The target was a DUF6036 domain-containing protein from Bacillota.

Target sequence: MNSIKEAREKLQSLRTKTSFEKMVQVTAILTKLLEPYRIRPIIVGGLAVEIYTRGDYTTVDIDLIVSDREKAGQLLIQLGFTPSGRHWYHDELFVSVEIPNDMLEDAADDKVIELRLEDGFHVYVIGIEDIILDRLRACVHWKSNSDCEWAKRMFLLHKERLDLIYMKQMAKKDGTSKQLEQWL

Starting minibinder sequence: EKMTEEEIKIRLKYFAKKYEKYLKLFERLAKHPGEPEARKQFEVLLEQFKEFLENFFNFLEELEEQQ

Here is the predicted structure of the unmutated complex.
């Protein structure tokens, strides 16, 4: 099987890349290896924030929603990652992957986007509305000032493209409407 | 404005989970103390951890004040 060998070689080529490039490329490699199984890893968490803020936000780990954590974990081990519970770490690349859940919660599958990369690679990212709403929940419910700032920044950067009807409906369910209204 | 017992439990579980994640990341970066990239990631992680601690202590103060 040459797919894993080629994937490991591509990983080694990342040693000189930025942390952001490594995280995106690691996710793209995993996505490619999971395609035969019809499994689509979805970027969530801090890496999604970093993508939607064009690098202004900085994260140190990859959070992925993957429907089959066991299969993804097996592939990560074959790629040289060391497992620890729901986390995998690559000591040479300094890349950490967490798979916290097997489905998007409080988020819409049809708002997931595809980012196309070079050479037929791509990644899937949680929708902009849903990552904003996720940070808004942290802002409101455990009073994270940093999450308030990043949710607002993403809202303002992407405002002309947001599905505001959807966001208002979700904020009502989440108990975050008062904060969202301050940004409208 | 007082937190219910269930709200307190939910927030404690969230803080515990974030704390555990930070410990795992710090532990792995500490294995590479001379590496410039590990040091750079450590600095990012440390800033996020400081914000986490401030939020946790604010939560504890909020809990104490509602008694």
């Amino acid at each position: 099987m040459n797919s894993i060998k080629e994937a490991r070689e591509k990983l080694q080529s990342l040693r000189t890349k930025t942390s952001f490039e490594k995280m995106v490329q690691v996710t793209a490699i995993l996505t490619k290896l999971l395609e035969p199984y019809r499994i689509r890893p979805i970027i969530v968490g801090g890496l999604a924030v970093e993508i939607y803020t064009r690098g202004d936000y900085t994260t140190v780990d990859i959070d992925l929603i993957v429907s089959d954590r066991e299969k993804a974990g097996q592939l990560l081990i074959q790629l040289g990652f060391t497992p620890s519970g729901r986390h995998w770490y690559h000591d040479e690349l300094f890349v950490s992957v967490e798979i916290p859940n097997d489905m998007l919660e409080d988020a819409a599958d049809d708002k997931v986007i595809e980012l196309r990369l070079e050479d037929g690679f791509h990644v899937y990212v949680i929708g902009i509305e849903d990552i904003i709403l996720d940070r808004l929940r942290a802002c409101v419910h455990w009073k994270s000032n940093s999450d308030c700032e990043w949710a607002k920044r993403m809202f303002l950067l992407h405002k002309e493209r947001l599905d505001l009807i959807y966001m208002k409906q979700m904020a009502k369910k989440d108990g975050t409407s008062k904060q969202l209204e301050q940004w409208l | 404005e007082k937190m219910t017992e269930e709200e307190i439990k939910i927030r404690l579980k969230y803080f515990a989970k974030k704390y555990e994640k930070y410990l795992k990341l710090f532990e792995r970066l500490a294995k590479h103390p001379g590496e410039p990239e590990a040091r750079k990631q450590f600095e990012v992680l440390l800033e996020q951890f400081k914000e986490f601690l401030e939020n946790f202590f604010n939560f504890l103060e909020e809990l104490e004040e509602q008694q």

All structures and binding effects were computed rather than measured, and may be mistaken.

## Variant 1

Modeling suggested that, with F to H at position 15 and Q to H at position 48, the binder gained affinity over the starting design. In its second helix, H48 kept the glutamine's hydrogen bond to the backbone of target T58 and added packing against target Y57, a plausible benefit of a ring. Binder H15, in the first helix, made no lasting contact. Both edits were carried forward.

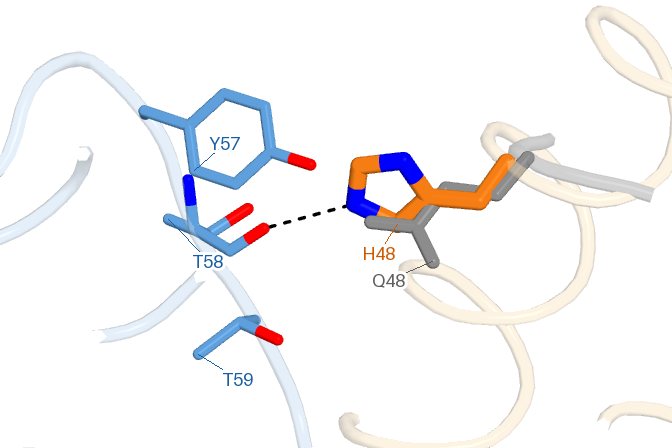
Q to H at position 48, with the old side chain gray, the new one orange and target Y57, T58 and T59 blue. The close-ups each come from a single predicted structure, whose polar contacts are dashed; only those that persist from model to model count as bonds in the text.

## Variant 2

After R to N at position 28 and F to N at position 52, the modeled interface was more stable than in variant 1. Binder position 28, in the first helix, lay against target Y89 before and after, while position 52 had no persistent contact either way. The gain may have been indirect, since binder K31 now reached target Y89 and formed a salt bridge with target D91. Both edits were kept.

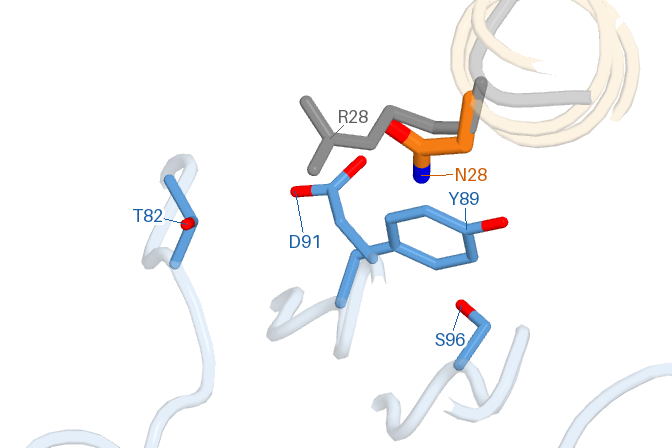
R to N at position 28, with target Y89, D91 and S96.

## Variant 3

For I to K at position 10 and A to V at position 38, the predicted outcome was a gain of affinity over variant 2. Both old residues had only grazed the target. Now K10 in the binder's first helix rested on target W142, and V38 in its second on target F94, suggesting that the extra reach helped cover these aromatic rings. This became the best design so far.

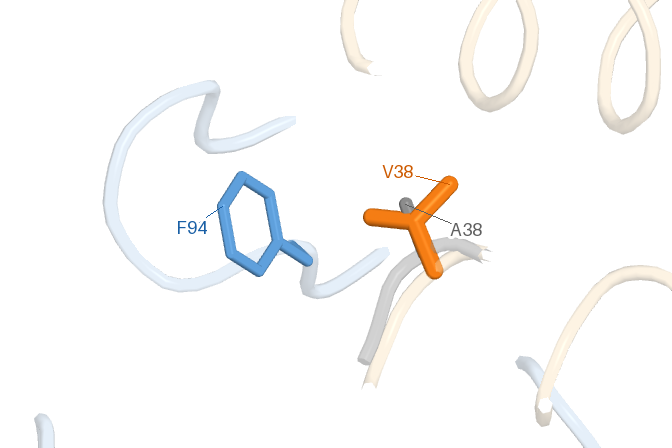
A to V at position 38, with target F94.

## Variant 4

Introduced into the best design so far, L to R at position 25 and N to V at position 28 produced a large loss in predicted binding. Binder R25 traded packing on target D61 for a salt bridge and bonded to the backbone of target V60, while binder V28 stayed on target Y89. However, binder K24 lost contacts with target S84 and H87, which may have outweighed the new bonds.

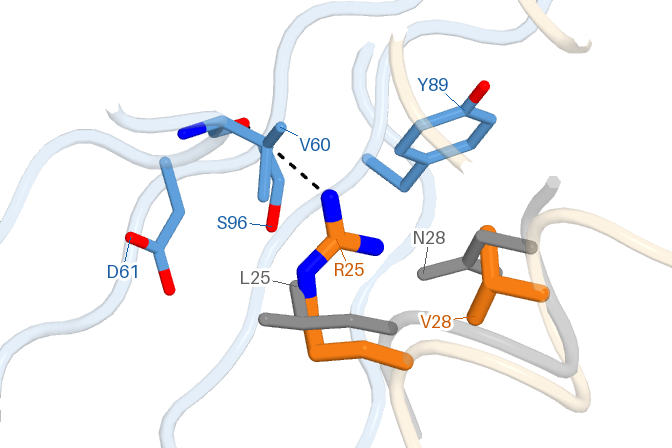
L to R at position 25 and N to V at position 28, with target V60, D61 and Y89.

## Variant 5

K to Q at position 31 and E to D at position 37, placed in variant 3, seemed highly unfavorable to modeled binding. Binder Q31 lacked the lysine's salt bridge to target D91. Binder D37 still paired with target K22 but lost the hydrogen bond to target S19 and the packing on target F94, probably because aspartate is shorter.

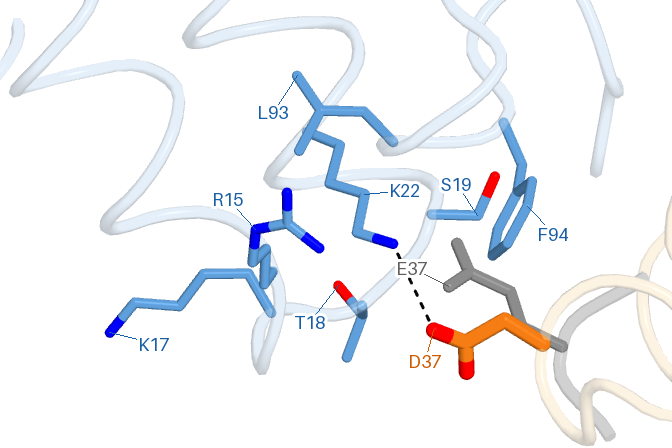
E to D at position 37, with target S19, K22 and F94.

## Variant 6

Modeling suggested that, upon K to Y at position 10 and V to L at position 44, the binder lost affinity relative to variant 3. Binder Y10 still lay on target W142, and binder L44 met the same target loop residues as the valine, T58, T59 and V60. The contacts did not explain the loss.

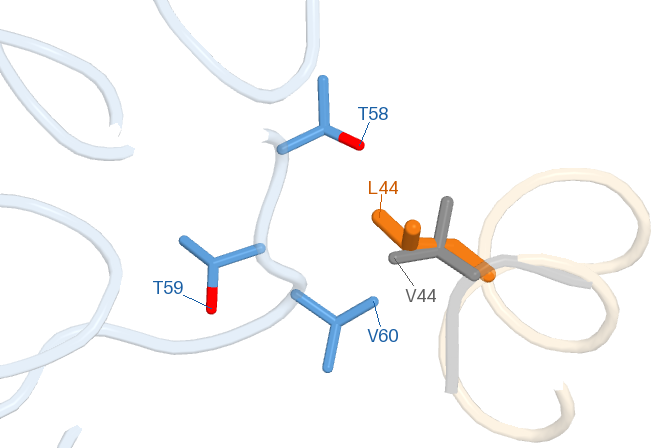
V to L at position 44, with target T58, T59 and V60.

## Variant 7

After N to V at position 28 and K to Y at position 31, the predicted interface was much less stable than in the best design so far. Binder V28 stayed against target Y89, but binder Y31 found nothing to replace the salt bridge to target D91. Binder H32 also came off target Y89, so the disturbance may have spread to the loop between the helices.

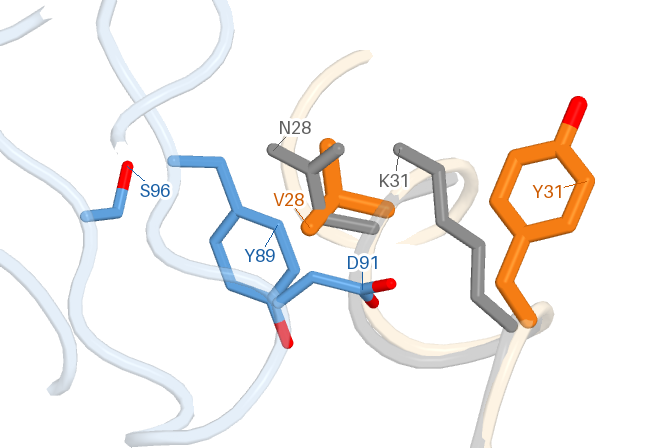
N to V at position 28 and K to Y at position 31, with target Y89, D91 and S96.

## Variant 8

For Y to W at position 14 and Q to V at position 41, the prediction was a large loss of affinity against variant 3. Binder W14 kept target W142 and also reached target S144. Binder V41 still touched target V60, but its nonpolar side chain could not make the glutamine's hydrogen bonds to target S19 and the backbone of target F94, a likely cost.

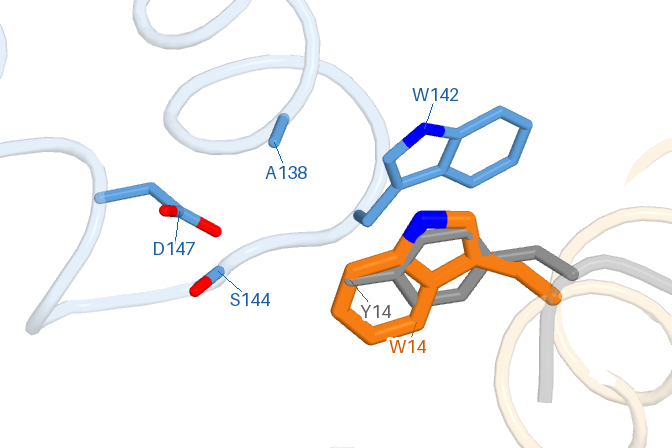
Y to W at position 14, with target W142, S144 and D147.

## Variant 9

Made in the best design so far, Y to I at position 14 and E to Y at position 35 reduced computed binding. Binder I14 and Y35 kept their predecessors' partners, target W142 and F94 respectively. Binder E37 slipped off target F94, perhaps because of the bulkier loop residue nearby, but the contacts offered no firm explanation.

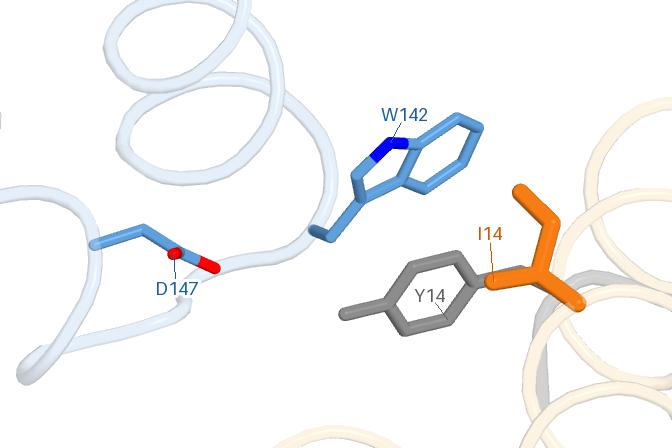
Y to I at position 14, with target W142 and D147.

## Variant 10

R to M at position 11 and E to D at position 35, placed in variant 3, appeared unfavorable to predicted binding. Binder M11 packed against target W142 and K143 without the arginine's like charge beside that lysine, and binder D35 remained on target F94. Any relief of repulsion may have been outweighed as binder E37 and Q41 lost their hydrogen bonds to target S19.

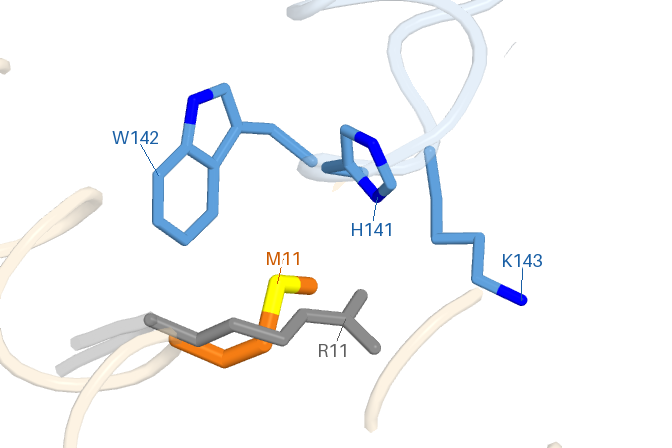
R to M at position 11, with target H141, W142 and K143.

## Variant 11

Modeling indicated that, with R to L at position 11 and E to Y at position 62, affinity fell below that of variant 3. Binder L11 stayed on target W142, although binder K10 left it. Near the binder's C-terminus, Y62 replaced a salt bridge to target K143 with packing alone, plausibly a poorer match for a charged partner.

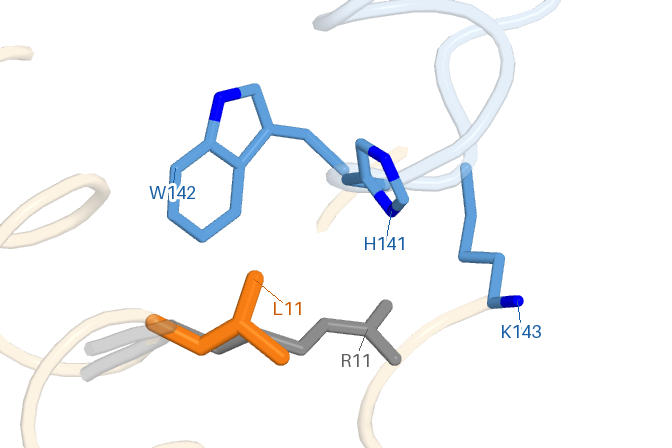
R to L at position 11, with target H141, W142 and K143.

## Variant 12

After L to T at position 25 and H to N at position 32, the modeled interface was less stable than in the best design so far. The binder's smaller T25 only brushed target V60 and D61. In its loop, N32 kept both hydrogen bonds to target D91 but lost the histidine's contact with target Y89. Reduced packing was a possible cause.

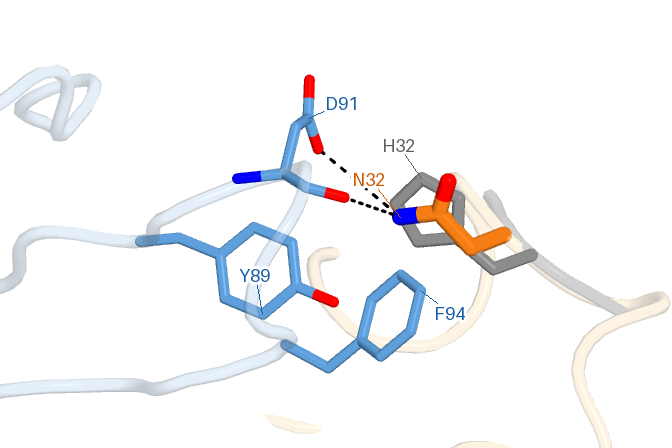
H to N at position 32, with target Y89, D91 and F94.

## Variant 13

For K to I at position 10 and R to S at position 11, the predicted result was lower affinity than variant 3. Binder I10 had no stable partner, and binder S11 merely skimmed target H141 and W142. The long carbon stems of lysine and arginine had probably been useful cover for that tryptophan.

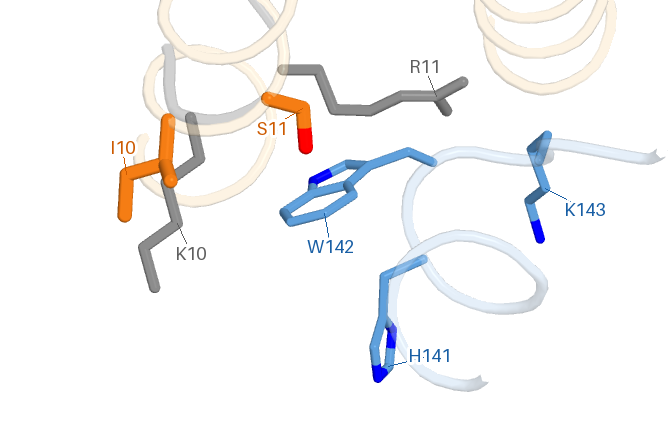
K to I at position 10 and R to S at position 11, with target H141, W142 and K143.

## Variant 14

Introduced into the best design so far, K to I at position 24 and H to N at position 32 left predicted binding about the same. Binder I24 kept target H87 but lost the hydrogen bonds to target S84, while binder N32 held target F94 and the backbone of target D91. Binder K31 exchanged its salt bridge for packing on target Y89, perhaps compensating in part. The edits were not kept.

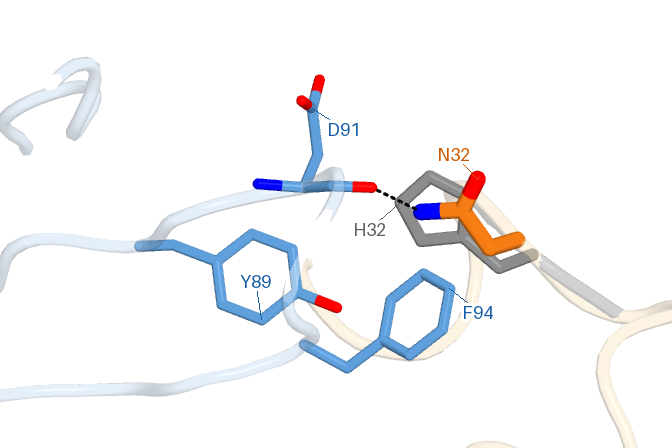
H to N at position 32, with target Y89, D91 and F94.

## Variant 15

L to F at position 25 and K to H at position 31, placed in variant 3, seemed strongly unfavorable to computed binding. Binder F25 spread across target V60, D61 and S96, but binder H31 lost the link to target D91, and binder H32 left target Y89. Either the added bulk or the lost charge could have been responsible.

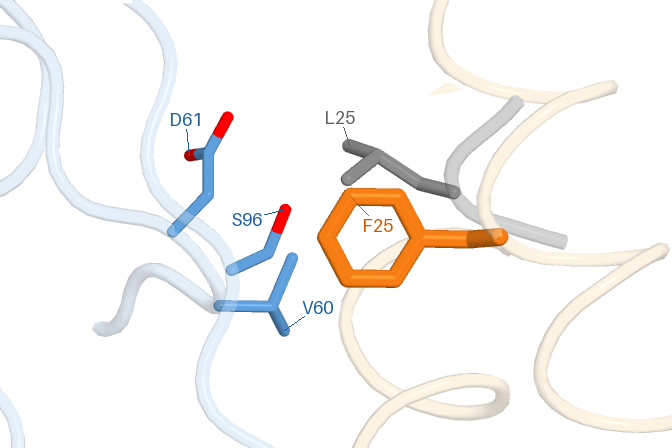
L to F at position 25, with target V60, D61 and S96.

## Variant 16

Modeling suggested that, upon N to Y at position 28 and E to R at position 37, affinity dropped far below that of variant 3. Binder Y28 added packing on target H90, D91 and F94, along with backbone hydrogen bonds. Binder R37 bonded to the backbone of target R15 but put a positive charge beside target K22, where a salt bridge had been. That reversal may have overwhelmed the added contacts.

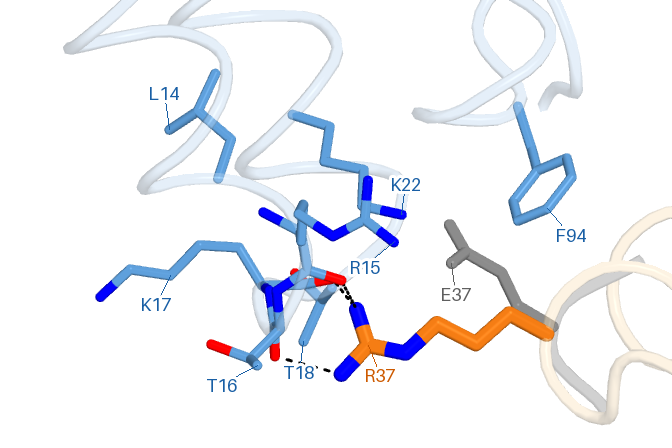
E to R at position 37, with target R15, K22 and F94.

## Final design

Variant 3 was the best overall, with a confidently modeled interface and far better predicted binding than the start. It carried K10, H15, N28, V38, H48 and N52.

Final sequence: EKMTEEEIKKRLKYHAKKYEKYLKLFENLAKHPGEPEVRKQFEVLLEHFKENLENFFNFLEELEEQQ

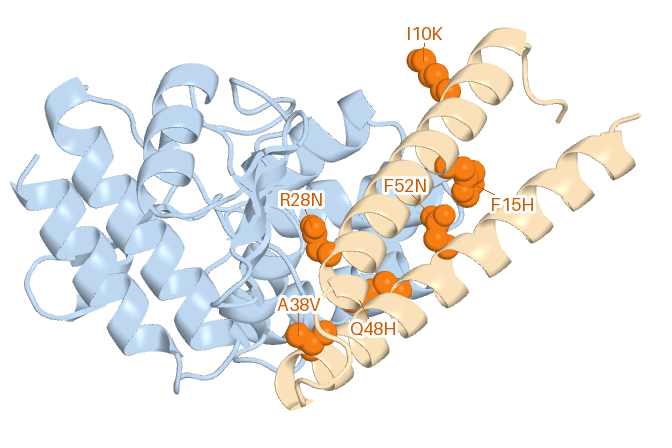
The final complex, with the target pale blue, the binder pale orange and side chains changed from the start as orange spheres.

Edits came in pairs, so preferences at single positions remained inferences. The predictions favored covering the target's aromatic residues: W142 with the binder's long K10 and R11 and aromatic Y14, F94 with binder V38, Y89 with binder N28 and H32, and Y57 with binder H48. They also favored polar partners with enough reach, namely binder E37 for target K22 and S19, binder Q41 for target S19 and the F94 backbone, and binder E62 for target K143. Binder K21, never edited, paired with the target's acidic D61, D63 and E98.

Predicted binding fell in variants that shortened or reversed the acid at position 37, removed hydrogen bonding at position 41, or replaced binder R11, L25 or V44. Every variant replacing binder K31 fared much worse, although its salt bridge to target D91 was once lost without net cost. Larger side chains that simply touched more of the target were not enough to improve the predictions.